Designing a minibinder against an activator of Hsp90 ATPase homologue domain from Pedobacter

Our target is a Pedobacter protein containing an activator of Hsp90 ATPase homologue 1/2-like C-terminal domain: MRIEKSVLINTTPDKIWKVFTNPLITRKLGGIYKTDWNPDSFFGWQNLSGIQITYGRLLDYRPGEYLKHELFTGKDMQELSSVISYTTMFKHDHTILYATEELFEELTDAEFGDAVSGWEAALQELKKVAESPSDLKIK

We start from this 73-residue minibinder: MSKRKRLLKVYREFLKEYKEAKKKGEEFDIEGFISKIEDEELKERLKEEAKLVGPDAFVFVMMLFRNSPYFKD

Co-folded model of the target and the binder:
Amino acid sequence: MRIEKSVLINTTPDKIWKVFTNPLITRKLGGIYKTDWNPDSFFGWQNLSGIQITYGRLLDYRPGEYLKHELFTGKDMQELSSVISYTTMFKHDHTILYATEELFEELTDAEFGDAVSGWEAALQELKKVAESPSDLKIK
Amino acid sequence: MSKRKRLLKVYREFLKEYKEAKKKGEEFDIEGFISKIEDEELKERLKEEAKLVGPDAFVFVMMLFRNSPYFKD
Repeated sequence: MRIEKSVLINTTPDKIWKVFTNPLITRKLGGIYKTDWNPDSFFGWQNLSGIQITYGRLLDYRPGEYLKHELFTGKDMQELSSVISYTTMFKHDHTILYATEELFEELTDAEFGDAVSGWEAALQELKKVAESPSDLKIK
Repeated sequence: MSKRKRLLKVYREFLKEYKEAKKKGEEFDIEGFISKIEDEELKERLKEEAKLVGPDAFVFVMMLFRNSPYFKD
């Protein structure tokens, strides 16, 4: 199963990607990505208390353009759960952020619909953070 | 019911209540939502998250919990 969502963000690709890569900005979404940004490195979300929430692997990272990572589950984190990708397309006065998730679990139609709705809501919050003034003192 | 299915039910209820709050122009009531969760382990984890984030960031937290291996048997 595959989820494909996009959101129009009234800023530059540089500011959007800093939401992913700059922990001072990322934390406005409730955590940070733990990774060294190298292919095959660990890639996962850590909450603001330092608890690891997701466990994955970075597949591809092209600064300012593209991010693709795996998420794992199961015993010893050895089972592929999903593959997530992000890309931006700059349109002069705004940017479109595309997000995809390839799911390797079977969901009911209703559960899949919930996952789609969740992506829509999460991308709106990412949009709000990315559109905030670049001042790191914003609450 | 598995931990996974319990999480997915909680996630559905979250999305329903979150969307209703947004439609009414109201702030989502995180504490009220969490108080209704029957799974004690999930409830406790979300209480810890709720100490750290406001209602807007909580929507991103819930999406990440859907992807957490803790709730994927």

The site has an acidic helical edge, including target Glu111 and Asp114, which meets the binder's first helix. Beside it, target Leu29, Tyr33, Trp45, Trp119 and Ala122 form a largely nonpolar surface facing the binder's fourth helix. All structures and binding effects here are predictions from computer models, not measurements.

Each variant is built on, and compared with, the best design so far. Edited residues are always the binder's, and the residues they touch are the target's.

1. We begin with aspartate in place of Arg4, which forms a salt bridge with Glu105, and isoleucine in place of Tyr11, which rests on Asp114. The variant is predicted to bind worse. Neither newcomer holds a steady contact, and binder Lys5 and Leu8 lose Glu111. Reversing a charge beside this acidic edge probably contributes.

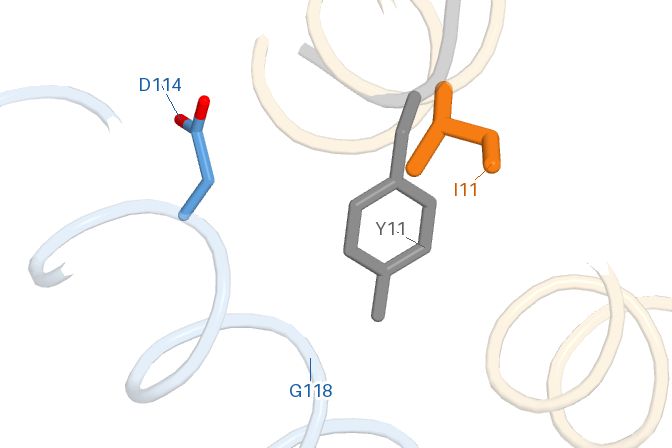
Isoleucine in place of Tyr11 near target Asp114 and Gly118, with the old side chain gray, the new one orange and target residues blue. In every panel, a dashed line is a polar contact in that particular model; a bond that most other predictions lack is treated as absent in the text.

2. Next come glutamate in place of Leu8, valine in place of Leu52, alanine in place of Val61 and tyrosine in place of Arg66. The originals touch, respectively, Glu111, Leu48, Leu29 (faintly), and Ala115 plus Glu101, a salt-bridge partner. This variant underperforms badly in silico. Val52 keeps its contact, but Ala61 and Tyr66 find none, and Glu8 approaches Glu111. Repulsion and lost salt bridges are likely costs.

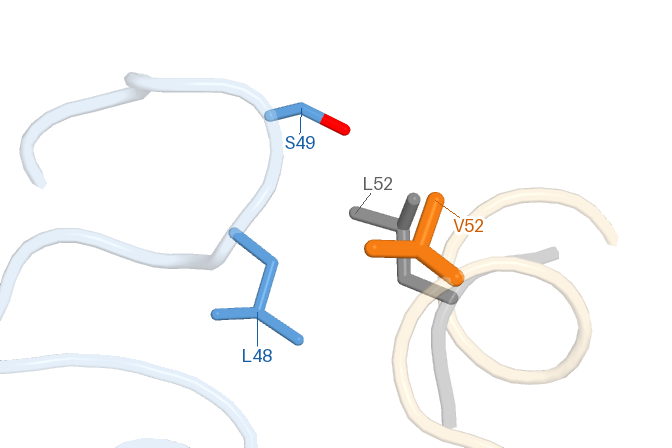
Valine in place of Leu52, with target Leu48 and Ser49.

3. Arg12 touches Ala110 and pairs with Asp114, while Leu15 lies against Asp114, Ser117 and Gly118. With phenylalanine in place of Arg12 and isoleucine in place of Leu15, predicted binding is worse. The ring reaches Leu107, Glu111, Asp114 and Ala115, but the salt bridge goes and Ile15 misses Ser117. Extra packing may be poor compensation on a charged surface.

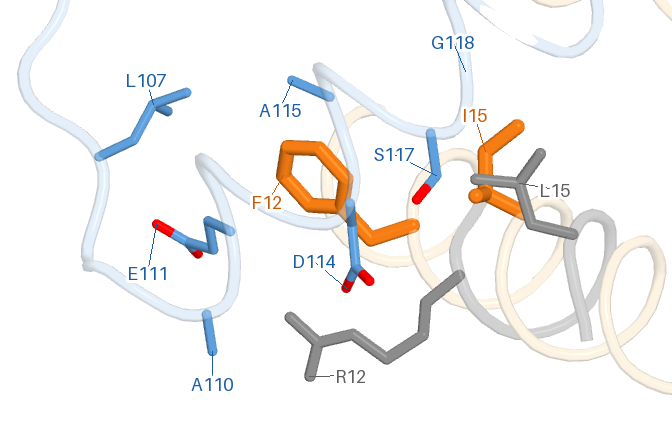
Phenylalanine in place of Arg12 and isoleucine in place of Leu15, with target residues including Glu111, Asp114 and Gly118.

4. Now we try phenylalanine in place of Leu8, which touches Glu111, and methionine in place of Lys72, which contacts Thr73 and bonds to Ser81 and Glu105. The pair is predicted to be harmless, without gain, and is not kept. Phe8 adds Leu107, while Met72 retains only Thr73. The lysine's polar bonds may be dispensable, or the effects may cancel.

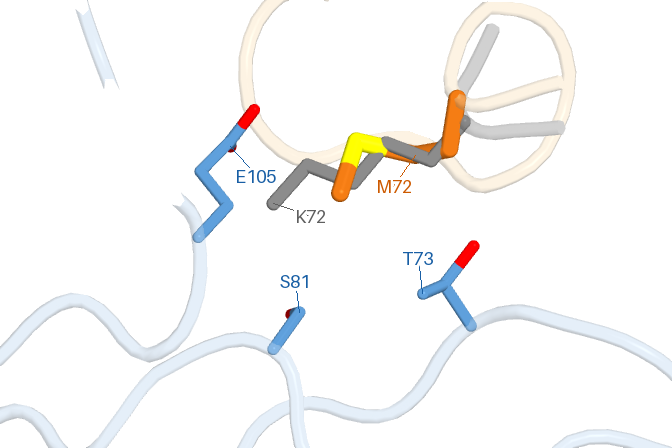
Methionine in place of Lys72, with target Thr73, Ser81 and Glu105.

5. This variant has leucine in place of Glu49, which hydrogen-bonds to Asn47, and methionine in place of Phe60, which sits against Leu29, Trp45 and Ala122. It is predicted to bind far worse. The model cannot place the binder reliably, so we have no new contacts to interpret. Losing either the ring or the hydrogen bond could be responsible.

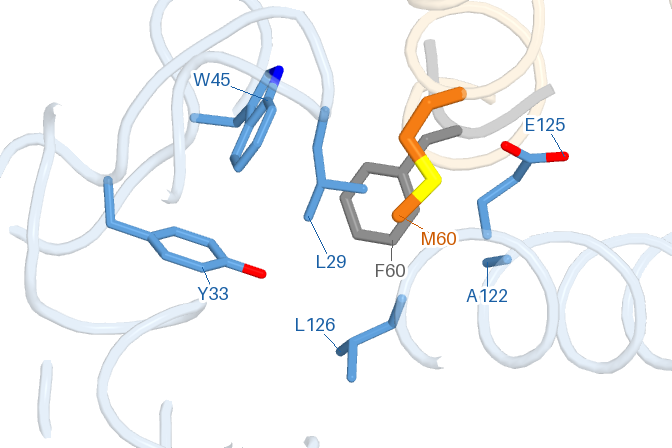
Methionine in place of Phe60, with target residues including Leu29, Trp45 and Ala122.

6. We put tyrosine in place of Phe60, on that same patch, and glutamine in place of Leu64, which touches Trp45. The variant outperforms in silico and becomes the best design so far. Both residues keep their packing and hydrogen-bond to Tyr33, and Tyr60 also reaches Leu126. Together they seem to satisfy a polar group amid nonpolar surroundings.

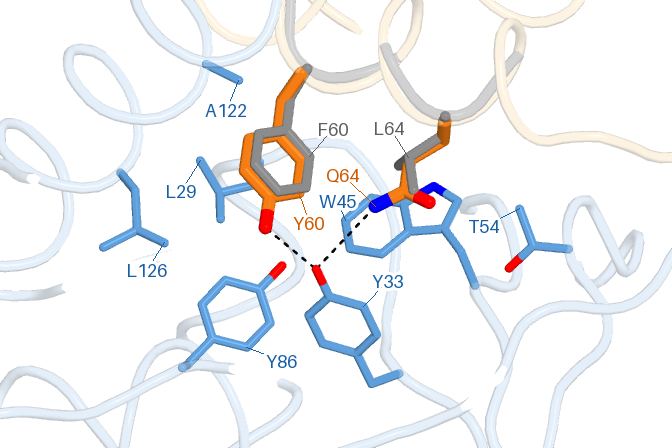
Tyrosine in place of Phe60 and glutamine in place of Leu64, with target residues including Tyr33, Trp45 and Leu126.

7. Here we have tyrosine in place of Arg12, the partner of Ala110 and Asp114, and tyrosine in place of Leu52, now touching Leu48 and Ser49. The combination is predicted to be harmful. Tyr52 preserves its contacts, while Tyr12 merely leans on Asp114, which binder Tyr11 no longer touches. Weaker engagement of that aspartate is a plausible cause.

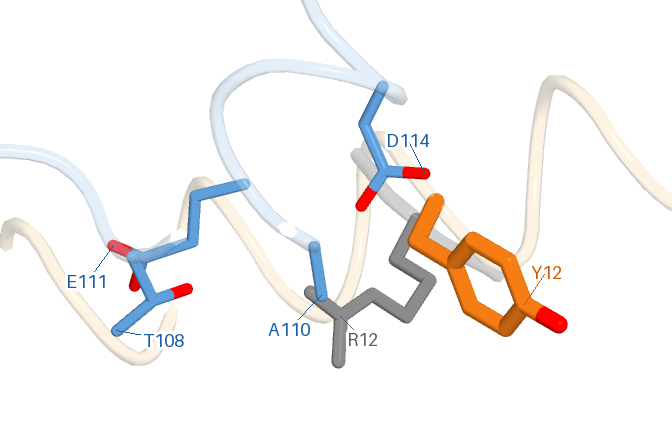
Tyrosine in place of Arg12, with target Thr108, Ala110, Glu111 and Asp114.

8. Consider glutamine in place of Glu49, leucine in place of Val59, tyrosine in place of Arg66 and isoleucine in place of Asn67. Glu49 bonds to Asn47, Val59 touches Ala121 and Glu125, Arg66 pairs with Glu101, and Asn67 touches Leu71. The result underperforms in silico. Leu59 keeps its neighbours and Ile67 adds Thr54 and Ile84, but Gln49 and Tyr66 only pack where their predecessors bonded. Those losses may dominate, although binder Arg4 picks up Glu101.

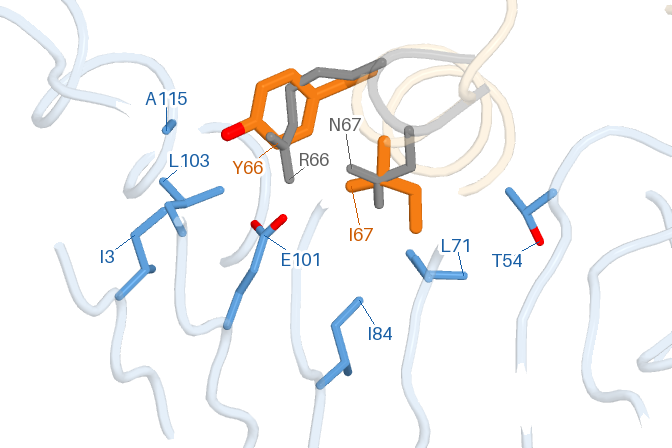
Tyrosine in place of Arg66 and isoleucine in place of Asn67, with target residues including Leu71, Ile84 and Glu101.

9. We take methionine in place of Arg12, which pairs with Asp114, and tyrosine in place of Gln64, which bonds to Tyr33 and touches Trp45. Predicted binding is much worse. Met12 only packs against Asp114. Tyr64 keeps the hydrogen bond and adds Thr54, but binder Tyr60 loses Tyr33 and Leu126, suggesting that the larger ring crowds its neighbour.

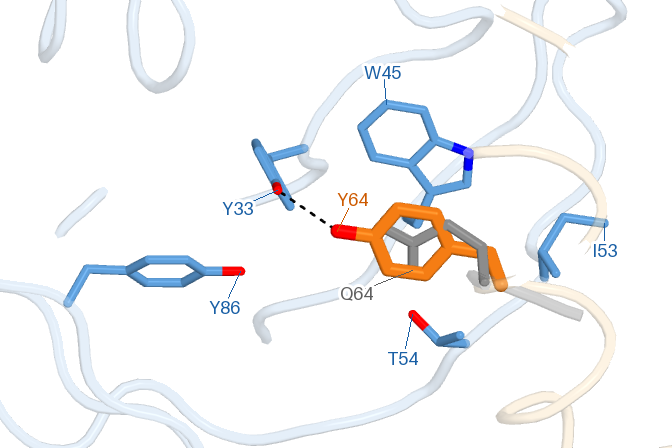
Tyrosine in place of Gln64, with target residues including Tyr33, Trp45 and Thr54.

10. Next is serine in place of Arg12, again at Ala110 and Asp114, with leucine in place of Asn67, beside Leu71. This variant is predicted to bind better, and we carry both edits forward. Ser12 hydrogen-bonds to Asp114, so a salt bridge there is evidently optional. Leu67 touches Leu71 and Ile84, plausibly a better match for those greasy side chains.

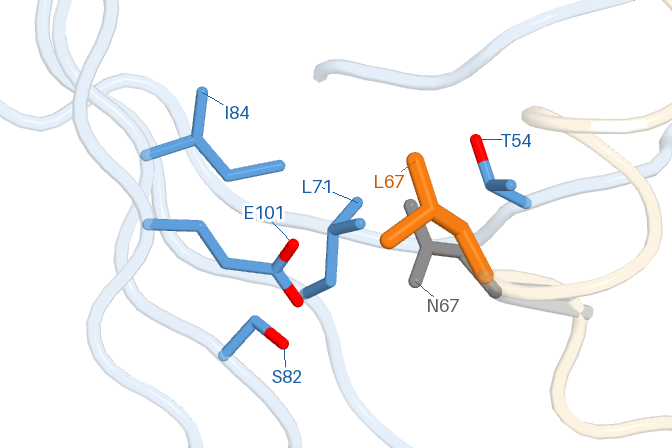
Leucine in place of Asn67, with target residues including Leu71 and Ile84.

11. We combine isoleucine in place of Tyr11, isoleucine in place of Val53, phenylalanine in place of Val59 and lysine in place of Gln64. The originals touch, in order, Asp114, Gly30, Ala121 with Glu125, and Tyr33 with Trp45. In silico, the variant underperforms by a wide margin. Ile11 loses its contact while the others keep theirs; binder Tyr60 loses Leu126, and binder Met63 loses Trp119. Burying lysine's charge may be costly.

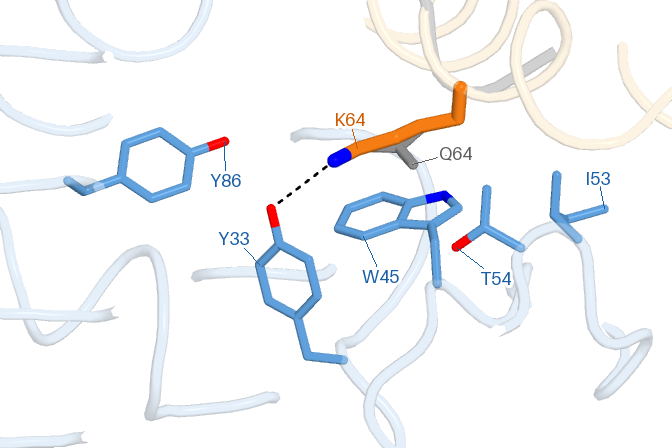
Lysine in place of Gln64, with target residues including Tyr33 and Trp45.

12. Lysine in place of Gln64, at Tyr33 and Trp45, now accompanies leucine in place of Arg66, at Glu101 and Ala115. These edits are predicted to be very harmful. Lys64 still bonds to Tyr33, but Leu66 has no steady partner. We may be burying a positive charge in one spot while removing a useful one from another.

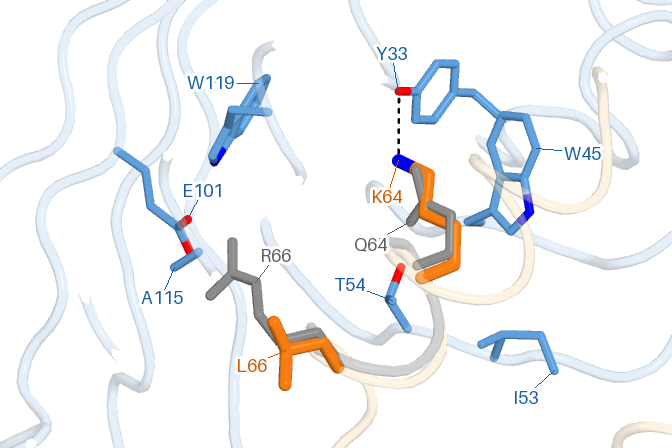
Lysine in place of Gln64 and leucine in place of Arg66, with target residues including Tyr33, Trp45 and Glu101.

13. Neither Lys23 nor Glu31 of the binder steadily touches the target. Serine in place of Lys23 and asparagine in place of Glu31 are predicted to be harmless but no help, so we leave them behind. The replacements also stay out of contact, which likely explains the indifference.

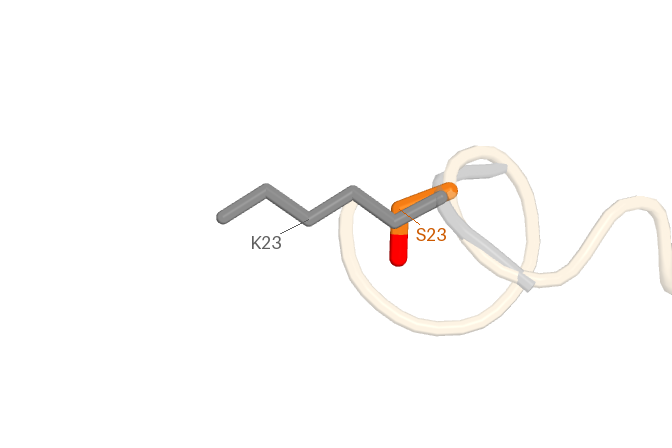
Serine in place of Lys23, with no target residue near enough to draw.

14. We try isoleucine in place of Leu7, arginine in place of Ser12, phenylalanine in place of Tyr60 and tyrosine in place of Lys72. Leu7 has no steady contact, Ser12 bonds to Asp114, Tyr60 bonds to Tyr33, and Lys72 now just grazes Gly74 and Glu105. Predicted binding is about the same, and nothing is kept. Ile7 stays clear, Arg12 restores its salt bridge, and Tyr72 engages Thr73, Ser81 and Glu105. Both hydrogen bonds to Tyr33 vanish, so gains and losses may balance.

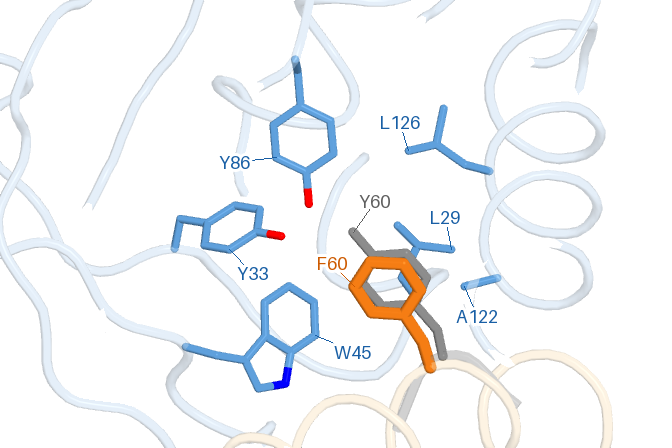
Phenylalanine in place of Tyr60, with target residues including Tyr33, Trp45 and Leu126.

15. Here phenylalanine goes in place of Leu7, Leu52 and Lys72, and leucine in place of Met63. Leu7 has no steady partner, Leu52 touches Leu48 and Ser49, Lys72 brushes Gly74 and Glu105, and Met63 meets Trp119 and Ala122. The variant outperforms in silico and becomes the best design so far. Phe7 stays clear, Phe52 and Leu63 keep the same neighbours, and Phe72 settles against Thr73, Ser81 and Glu105. That packing may help, but no edit is isolated.

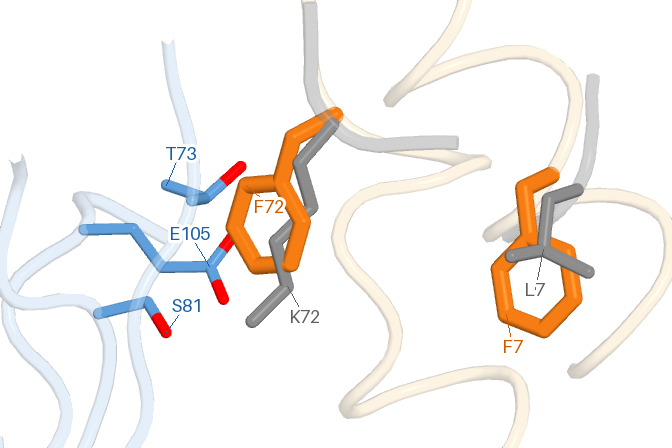
Phenylalanine in place of Lys72 and Leu7, with target Thr73, Ser81 and Glu105.

16. Now we have arginine in place of Glu49, bonded to Asn47, and aspartate in place of Tyr60, which bonds to Tyr33 and touches Leu29, Trp45, Ala122 and Leu126. The variant is predicted to bind far worse, and no trustworthy placement emerges. A short, charged side chain should suit that nonpolar pocket poorly, though the charge reversal at position 49 may contribute.

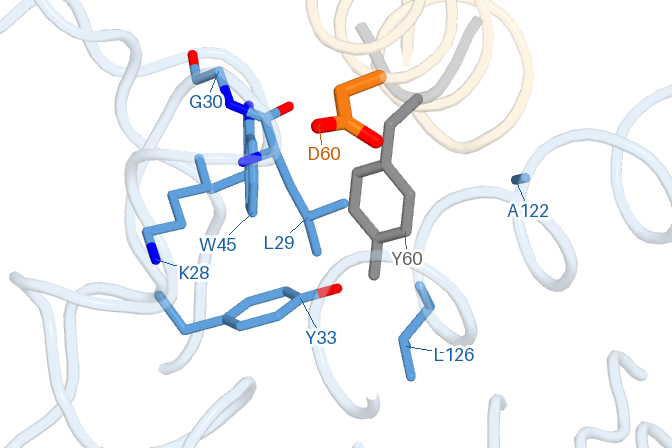
Aspartate in place of Tyr60, laid onto the earlier design's pose, with target residues including Leu29, Trp45 and Ala122.

17. We pair phenylalanine in place of Lys5, which forms a salt bridge with Glu111, with phenylalanine in place of Tyr60, in the pocket by Tyr33. The variant performs about equally in silico and is set aside. Phe5 only skims Glu111, while Phe60 holds Leu29, Trp45 and Ala122 but loses Tyr33 and Leu126. The ring seems more important than its hydroxyl.

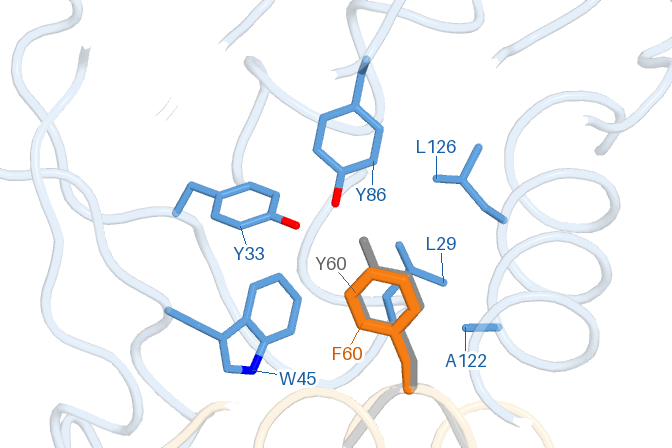
Phenylalanine in place of Tyr60, with target residues including Leu29, Tyr33 and Trp45.

18. Take isoleucine in place of Arg4, paired with Glu105, and glutamate in place of Leu8, resting on Glu111. The edits are predicted to be harmful. Ile4 hardly reaches Glu105, Glu8 keeps Glu111 but approaches Asp114, and binder Tyr70 loses target Gln52 and Ile53. Making this helix more negative probably works against it.

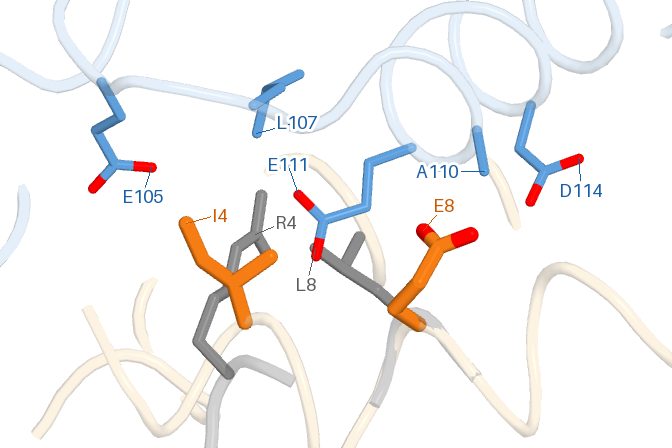
Glutamate in place of Leu8 and isoleucine in place of Arg4, with target residues including Glu105, Glu111 and Asp114.

The best design overall is variant 15, which also carries the edits of variants 6 and 10. It has a confidently modelled interface and is predicted to bind far better than the start: MSKRKRFLKVYSEFLKEYKEAKKKGEEFDIEGFISKIEDEELKERLKEEAKFVGPDAFVYVMLQFRLSPYFFD

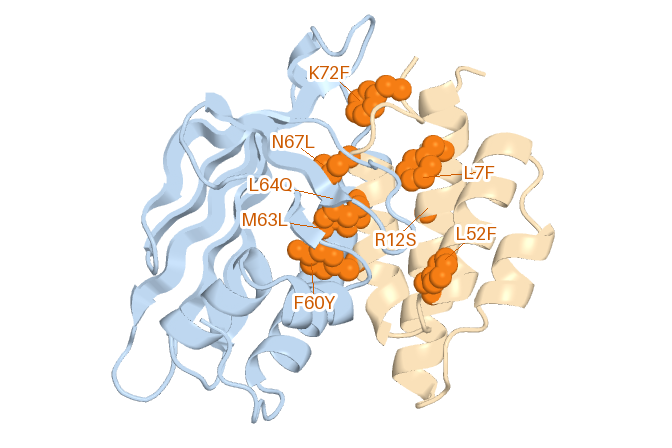
The whole final complex, with the target pale blue, the binder pale orange and side chains differing from the start as orange spheres.

So what does this target want? Since edits always came in groups, each preference is an inference. At the core, the predictions favor an aromatic ring at binder position 60, against target Leu29, Trp45 and Ala122. Beside it they favor neutral glutamine at 64 over lysine or tyrosine, although its hydrogen bond to Tyr33 is not steady in the final model. Nonpolar side chains fit at 63, by Trp119, at 67, by Leu71 and Ile84, and at 52 and 72, where phenylalanine is accommodated.

Around that core, the predictions favor keeping binder Arg4 and Arg66 for target Glu105 and Glu101, Glu49 for Asn47, Tyr11 against Asp114, and serine or arginine at 12 to bond with that same aspartate. They disfavor acidic residues at 4 and 8, bulky uncharged residues at 12, and giving up the ring at 60.